The target is a dual specificity protein phosphatase from Acanthomorphata.

Target sequence: MSTLKDKRKEYLTVKDLQRVLDSCKLQLNEVDEVYPKIYIGNVAVAQNKAALQNLGITHVLNAAHSKRGSKGNQSFYGNSFVYCGIPADDSTHFDLDVYFKPAADFIHRALKSPDGKVLVHCIMGMSRSSTLVLAYLMIYRHLPLKKALQTLIRKRAIYPNRNFLALLLDLDLQLTRKKKKTCQIL

Starting minibinder sequence: FSEEFIDKLAEYLQEYMPEFSLESLRQEYAMAAPVLQRQGINSEKEIWAQAEKFLEKYKKVQESN

Co-folded model of the target and the binder:
């Protein structure tokens, strides 16, 4: 029996990921806990400080940060929440991947804090915010992209746009190659 | 749903949410529409009504601060 033929390269496509997303039967809620201590929500719940305090949220990652807004900024959240704003567009051309590591680091620091809980949000809580949470799960929880997607769709009706799905596929490939290099160096 | 419908909806929302770009509002609802259709919200009228409910919650938050 040859070990050389037993490892076909599994290659996921954006269409494969969209099929996984389409299998979700959930309604879209204002906010969901999608992973222990990680919440995804819309902009309305994110700017409702009382609701966030009732959930025990301590950290806010805003994936739709706008310089023009009077709310959804550090000044609005003040001392009550640790805030990070990412001025991302939900577009087919935006390079959200430059923010994968910084966003994952922020989420990781939130979860290491005592009683830390993080809200990651955008406008509807479907595309930008879910993409950043997926990047966190891949980077820090070491989940392959498909497993990370399956984990989130059990909790929330997310739908990253096709550009963001492609960026996540690139990350998945990078992390797979990095894992192989580390193993070979032993 | 047609691109024209999504454009009109995004323009409407931006009147009350001017801090967000028209493209971001357009894309968020383009991604939301198939999810809403799966939940039985199948007509342009029903999608618009859902968006108005979301907008009402956003306006409430603006008023409470």

All structures and binding outcomes described here are computed predictions, not measurements.

If p.Ser24Asp is engineered into the starting binder, the target is predicted to find it a tighter partner. Binder Ser24, on helix 2, hydrogen-bonds to the backbone of target Asp90. Aspartate keeps this bond and adds a salt bridge to target Arg128, which probably outweighs the nearby negative charge of target Asp89. This design becomes the incumbent, the best so far and the basis for further substitutions.

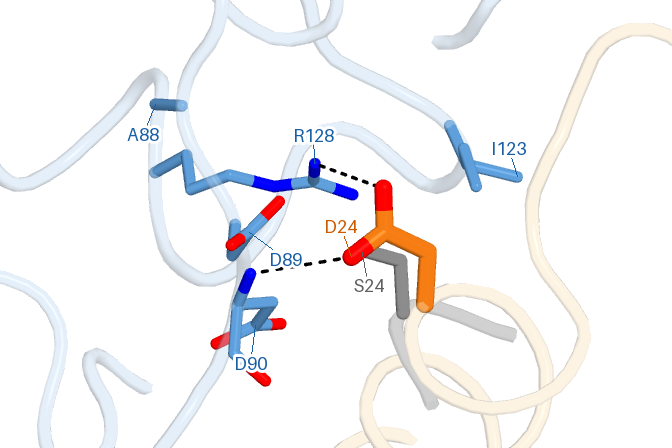
The p.Ser24Asp site, with the old side chain in gray, the new one in orange, and target residues including Asp89, Asp90 and Arg128 in blue. The close-ups each come from a single predicted structure, whose polar contacts are dashed; the text goes by what most predictions agree on, which may be fewer bonds.

Once p.Glu28Tyr + p.Arg38Leu + p.Lys57Asn is introduced, the binder is predicted to bind far more loosely than the incumbent, which stays. Binder Glu28 and Arg38 (helix 2) and Lys57 (helix 3) form salt bridges with target Arg128, Asp22 and Glu30, respectively. The uncharged replacements cannot do so, but the design has no reliable bound structure, and no single substitution can be blamed.

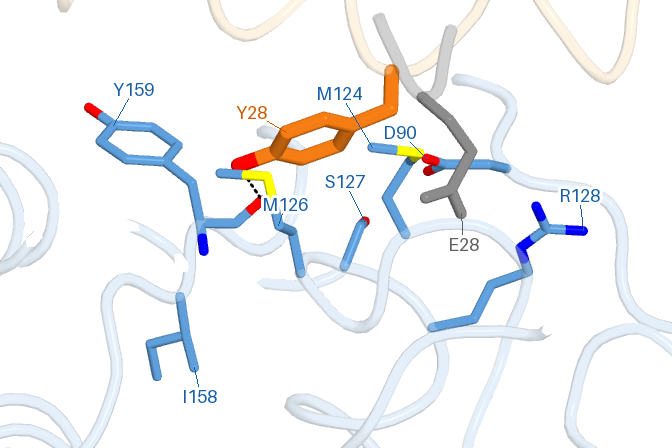
The p.Glu28Tyr site beside target Asp90, Met124 and Arg128.

For the p.Leu25Met + p.Gln27Arg + p.Gln62Trp variant, modelled binding is far worse. On helix 2, binder residues 25 and 27 keep their respective contacts with target Ile123 and Asp90. On helix 3, binder residue 62 trades a hydrogen bond to target Gln47 for packing against target Lys71, a possible cause that this design does not isolate. The incumbent is retained.

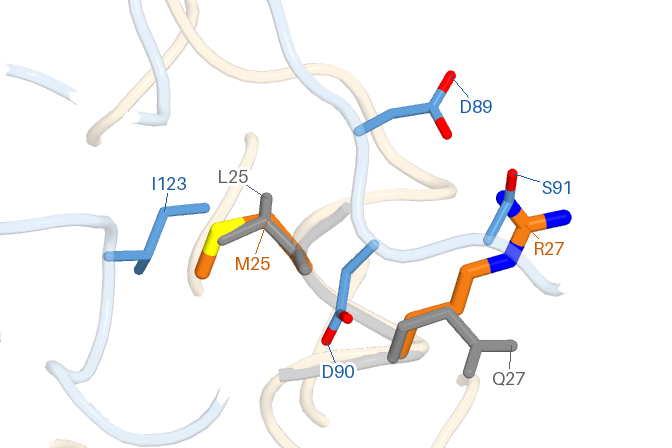
The p.Leu25Met and p.Gln27Arg sites with target Asp90, Ser91 and Ile123.

For binding to the target, p.Glu19Val is predicted to be detrimental. Binder Glu19, in a loop, rests against target Lys71 and hydrogen-bonds to its backbone. Valine preserves the loop's main-chain bond to target Ser66 but contacts target Gly69 instead of Lys71, suggesting that a longer, polar side chain suits this site. The substitution is dropped.

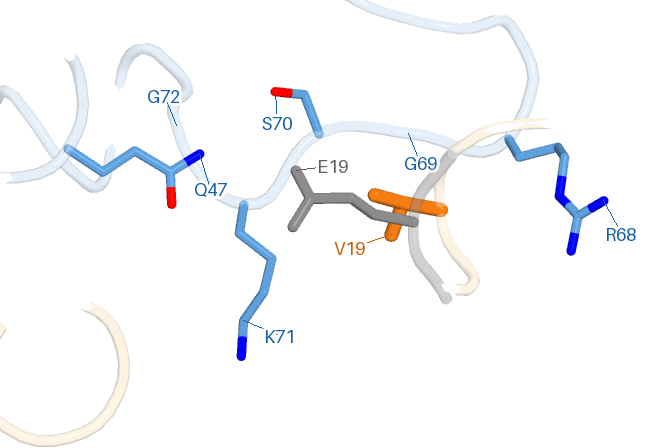
The p.Glu19Val site near target Gly69 and Lys71.

If p.Glu19Trp + p.Leu25Phe + p.Lys57His is built into the incumbent, the target is expected to find it a much looser partner. The original binder residues contact target Lys71, Ile123 and Glu30, respectively. Added bulk or loss of the salt bridge to target Glu30 could be responsible, but the variant cannot be placed on the target with confidence. The incumbent stands.

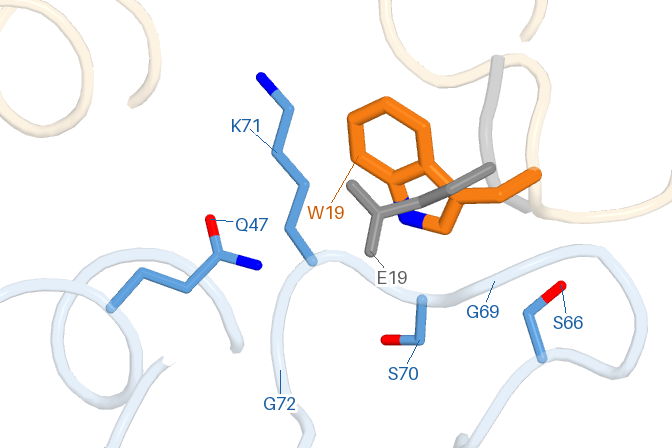
The p.Glu19Trp site near target Ser66, Gly69 and Lys71.

Once p.Glu19Ile + p.Glu28Leu + p.Val35Leu is in place, computed binding is far looser, and the design is set aside. In the incumbent, binder Glu19 meets target Lys71, binder Val35 lies against target Met126, and binder Glu28 engages both target Arg128 and the backbone of target Met124. Leucine is similar to glutamate in size but can make neither polar interaction. This may contribute, although the new contacts are uncertain.

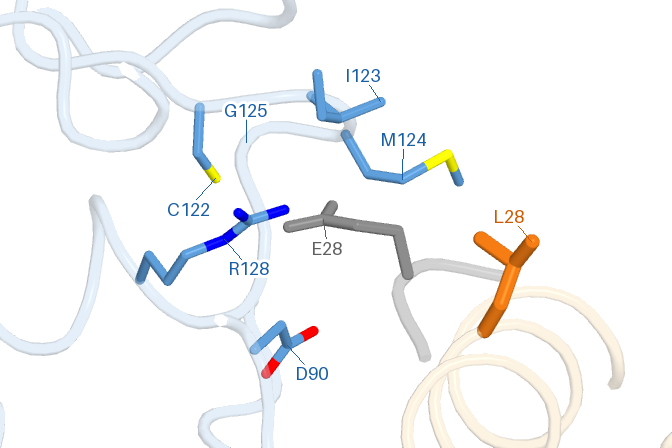
The p.Glu28Leu site with target Cys122, Met124 and Arg128.

For the p.Glu28Phe + p.Gln50His + p.Gln62Trp variant, predicted binding is much worse, and no dependable complex emerges. Binder Gln50, on helix 3, only grazes target Met124, so the likelier liabilities are the aromatic rings replacing the polar partners of target Arg128 and Gln47. The incumbent is unchanged.

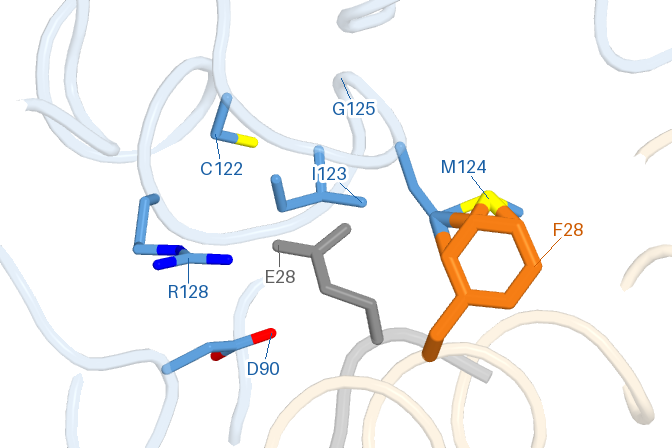
The p.Glu28Phe site with target Ile123, Met124 and Arg128.

For binding to the target, p.Met31Glu is computed to be roughly neutral. Binder Met31, on helix 2, lies against target Tyr159 and Asn161. Glutamate gains a hydrogen bond to the asparagine, but leaves the tyrosine and brings its charge close to target Asp90. These effects may cancel, and the substitution is not kept at this step.

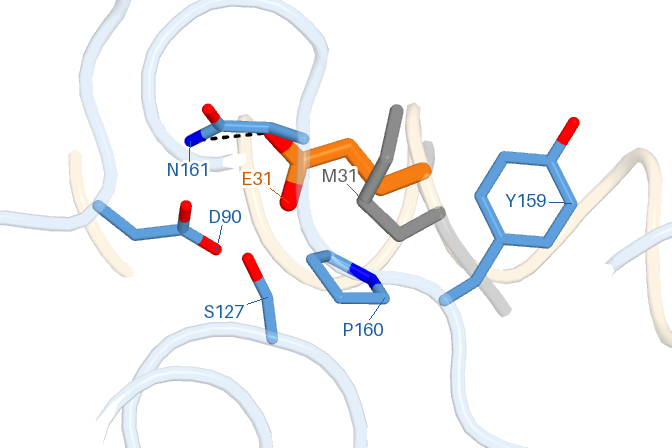
The p.Met31Glu site with target Asp90, Tyr159 and Asn161.

If p.Gln39Val is engineered into the incumbent, the target is predicted to find it an essentially unchanged partner. Valine at this helix 2 position still touches target Gln27 but loses the hydrogen bond to the backbone of target Leu26. That bond apparently adds little net benefit. The incumbent remains.

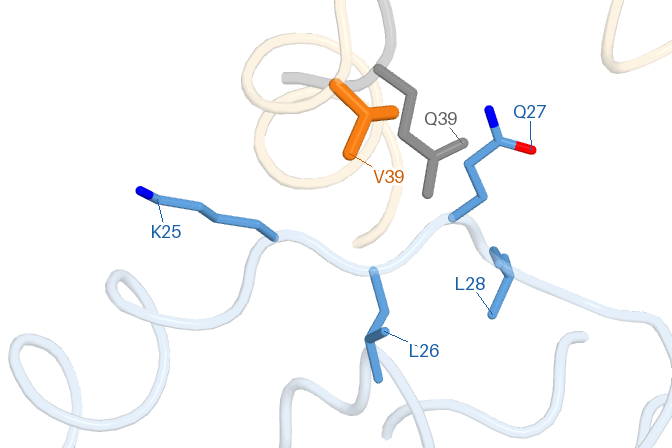
The p.Gln39Val site beside target Lys25, Leu26 and Gln27.

Once p.Gln62Tyr is introduced, the binder is expected to hold the target far more loosely. Like tryptophan earlier, tyrosine leans on target Lys71 and gives up the hydrogen bond to target Gln47. Binder Glu19 also loses its bond to the backbone of target Lys71. As a lone substitution, this is firmer evidence that aromatic packing cannot replace glutamine's polar contact here. The incumbent keeps Gln62.

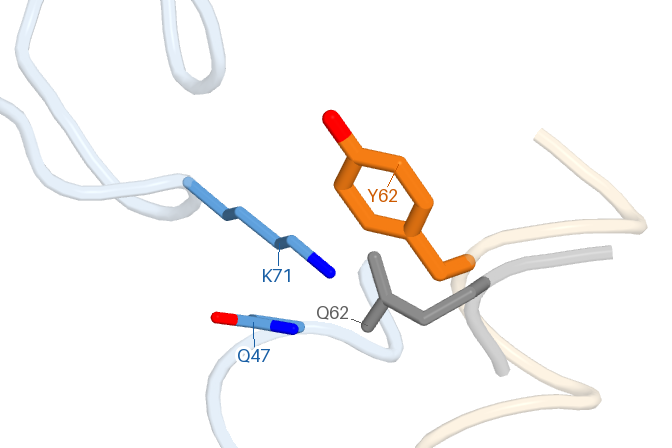
The p.Gln62Tyr site with target Gln47 and Lys71.

For the p.Phe20Trp + p.Glu28Tyr + p.Arg38Leu variant, computed binding is far worse. The design enlarges binder Phe20, a loop residue seated on target Val43 and Ile123, and removes the charges paired with target Arg128 and Asp22. Without a trustworthy bound structure, crowding and lost salt bridges remain only possible explanations. None of the substitutions is kept.

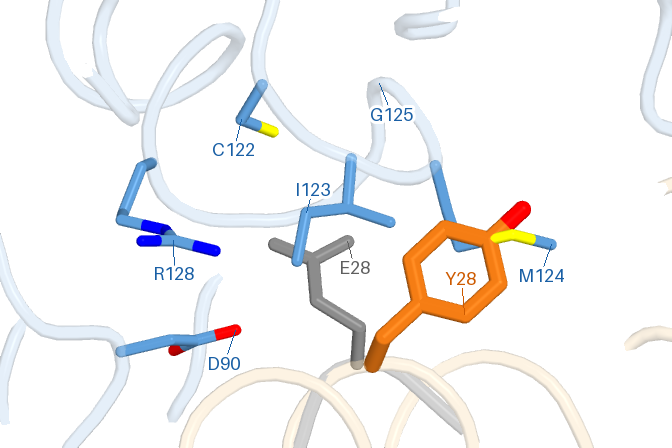
The p.Glu28Tyr site, with the variant overlaid on the incumbent's pose, near target Cys122, Met124 and Arg128.

For binding to the target, p.Met31Glu + p.Pro34Ile + p.Gln39Val is predicted to be beneficial. Binder Pro34 has no consistent target contact, whereas Ile34 presses against target Tyr159, and removing a proline may also steady helix 2. Binder Glu31 touches target Met126 and Tyr159, while binder Val39 makes only glancing contact. Binder Glu28 gains packing against target Asp90 and Cys122 and a hydrogen bond to the backbone of target Ile123. Because the other two substitutions are about neutral individually, p.Pro34Ile is a plausible source of the gain, but it is not tested alone. All three enter the new incumbent.

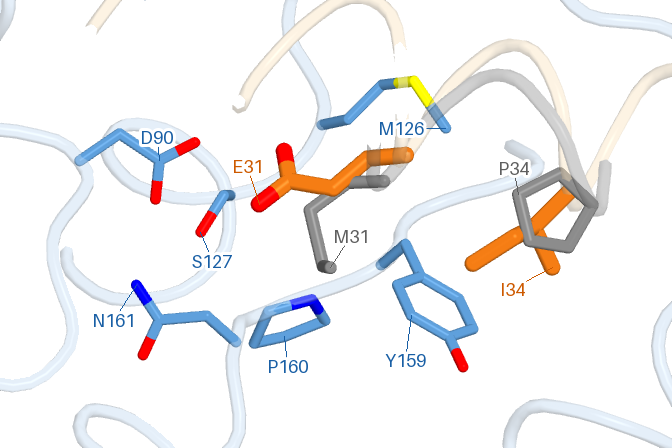
The p.Met31Glu and p.Pro34Ile sites with target Asp90, Met126 and Tyr159.

If p.Met17Trp + p.Glu31Arg + p.Asn65Gln is added to this incumbent, the target is expected to find it a far looser partner. Binder Arg31 forms a salt bridge with target Asp90, and binder Trp17, in a loop, settles against target Val43. However, the binder's terminal residue 65 leaves target Phe76, binder Glu19 stops packing against target Lys71, and binder Glu28 loses its contact with target Cys122 and its bond to the target Ile123 backbone. These losses may outweigh the gains, and the design is dropped.

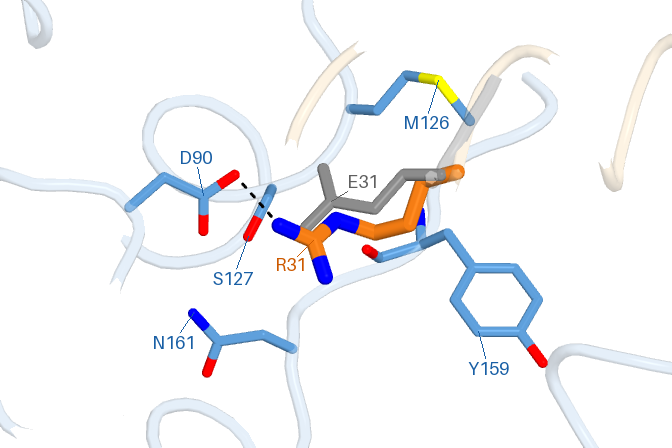
The p.Glu31Arg site with target Asp90, Ser127 and Tyr159.

Once p.Phe20Asn + p.Leu25Tyr + p.Glu31Arg is introduced, modelled binding is looser. Binder residues 20 and 25 still touch target Ile123, but the smaller asparagine no longer reaches target Val43. Binder Arg31 again pairs with target Asp90, while binder Glu19 and Glu28 lose the same contacts as in the preceding design. Arginine may therefore shift how the binder sits, although neither design isolates it. The incumbent holds.

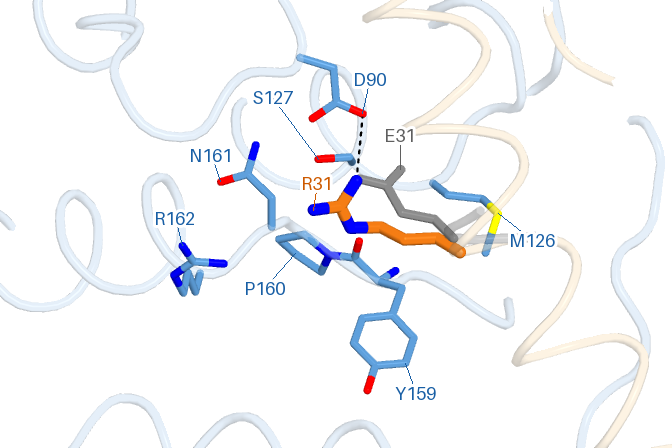
The p.Glu31Arg site with target Asp90, Tyr159 and Asn161.

For the p.Met17Gln + p.Glu28Trp + p.Arg38Asp variant, predicted binding is far worse. Binder Met17 only brushes the target, so the other substitutions are more suspect: a bulky ring replaces the carboxylate paired with target Arg128, and a negative charge replaces the positive one facing target Asp22. No reliable placement is available to confirm either effect, and the incumbent is retained.

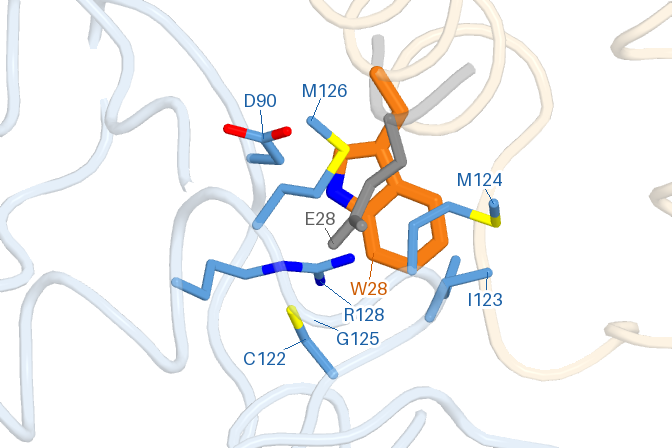
The p.Glu28Trp site, with the variant overlaid on the incumbent's pose, near target Ile123, Met124 and Arg128.

The best design overall is p.Ser24Asp + p.Met31Glu + p.Pro34Ile + p.Gln39Val. Its interface is modelled with confidence, and it is predicted to bind far better than the starting binder.

Final sequence: FSEEFIDKLAEYLQEYMPEFSLEDLRQEYAEAAIVLQRVGINSEKEIWAQAEKFLEKYKKVQESN

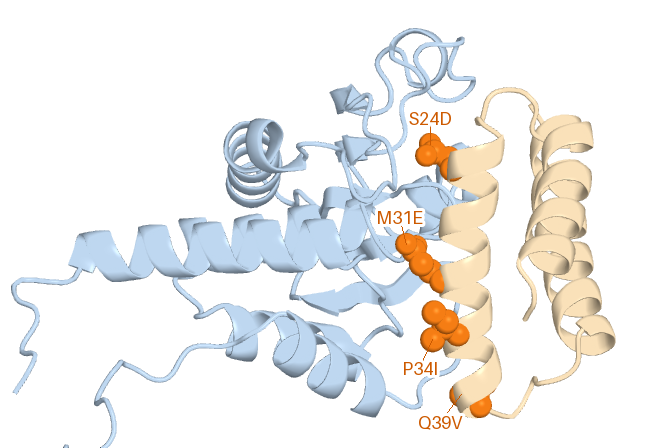
The whole final complex, with the target in pale blue, the binder in pale orange, and side chains that differ from the start as orange spheres.

The predictions favor a binder whose helix 2 presents two acidic side chains, Asp24 and Glu28, to target Arg128, with the glutamate also bonding to the backbone of target Ile123 and Met124. Around this polar center they favor hydrophobic packing: binder Phe20 and Leu25 on target Ile123, binder Tyr29 and Phe54 on target Met124, binder Val35 on target Met126, and binder Ile34 on target Tyr159. Farther out, they favor long polar side chains, with binder Glu19 reaching target Lys71 and binder Gln62 reaching target Gln47. The best design also retains salt bridges from binder Arg38 and Lys57 to target Asp22 and Glu30, though neither is tested alone. Binder position 31 accepts methionine or glutamate, and position 39 glutamine or valine.

The predictions disfavor aromatic residues at binder position 62 and valine at position 19. On evidence from combined substitutions only, they also disfavor leucine or aromatic residues at position 28, and arginine at position 31 despite its added salt bridge.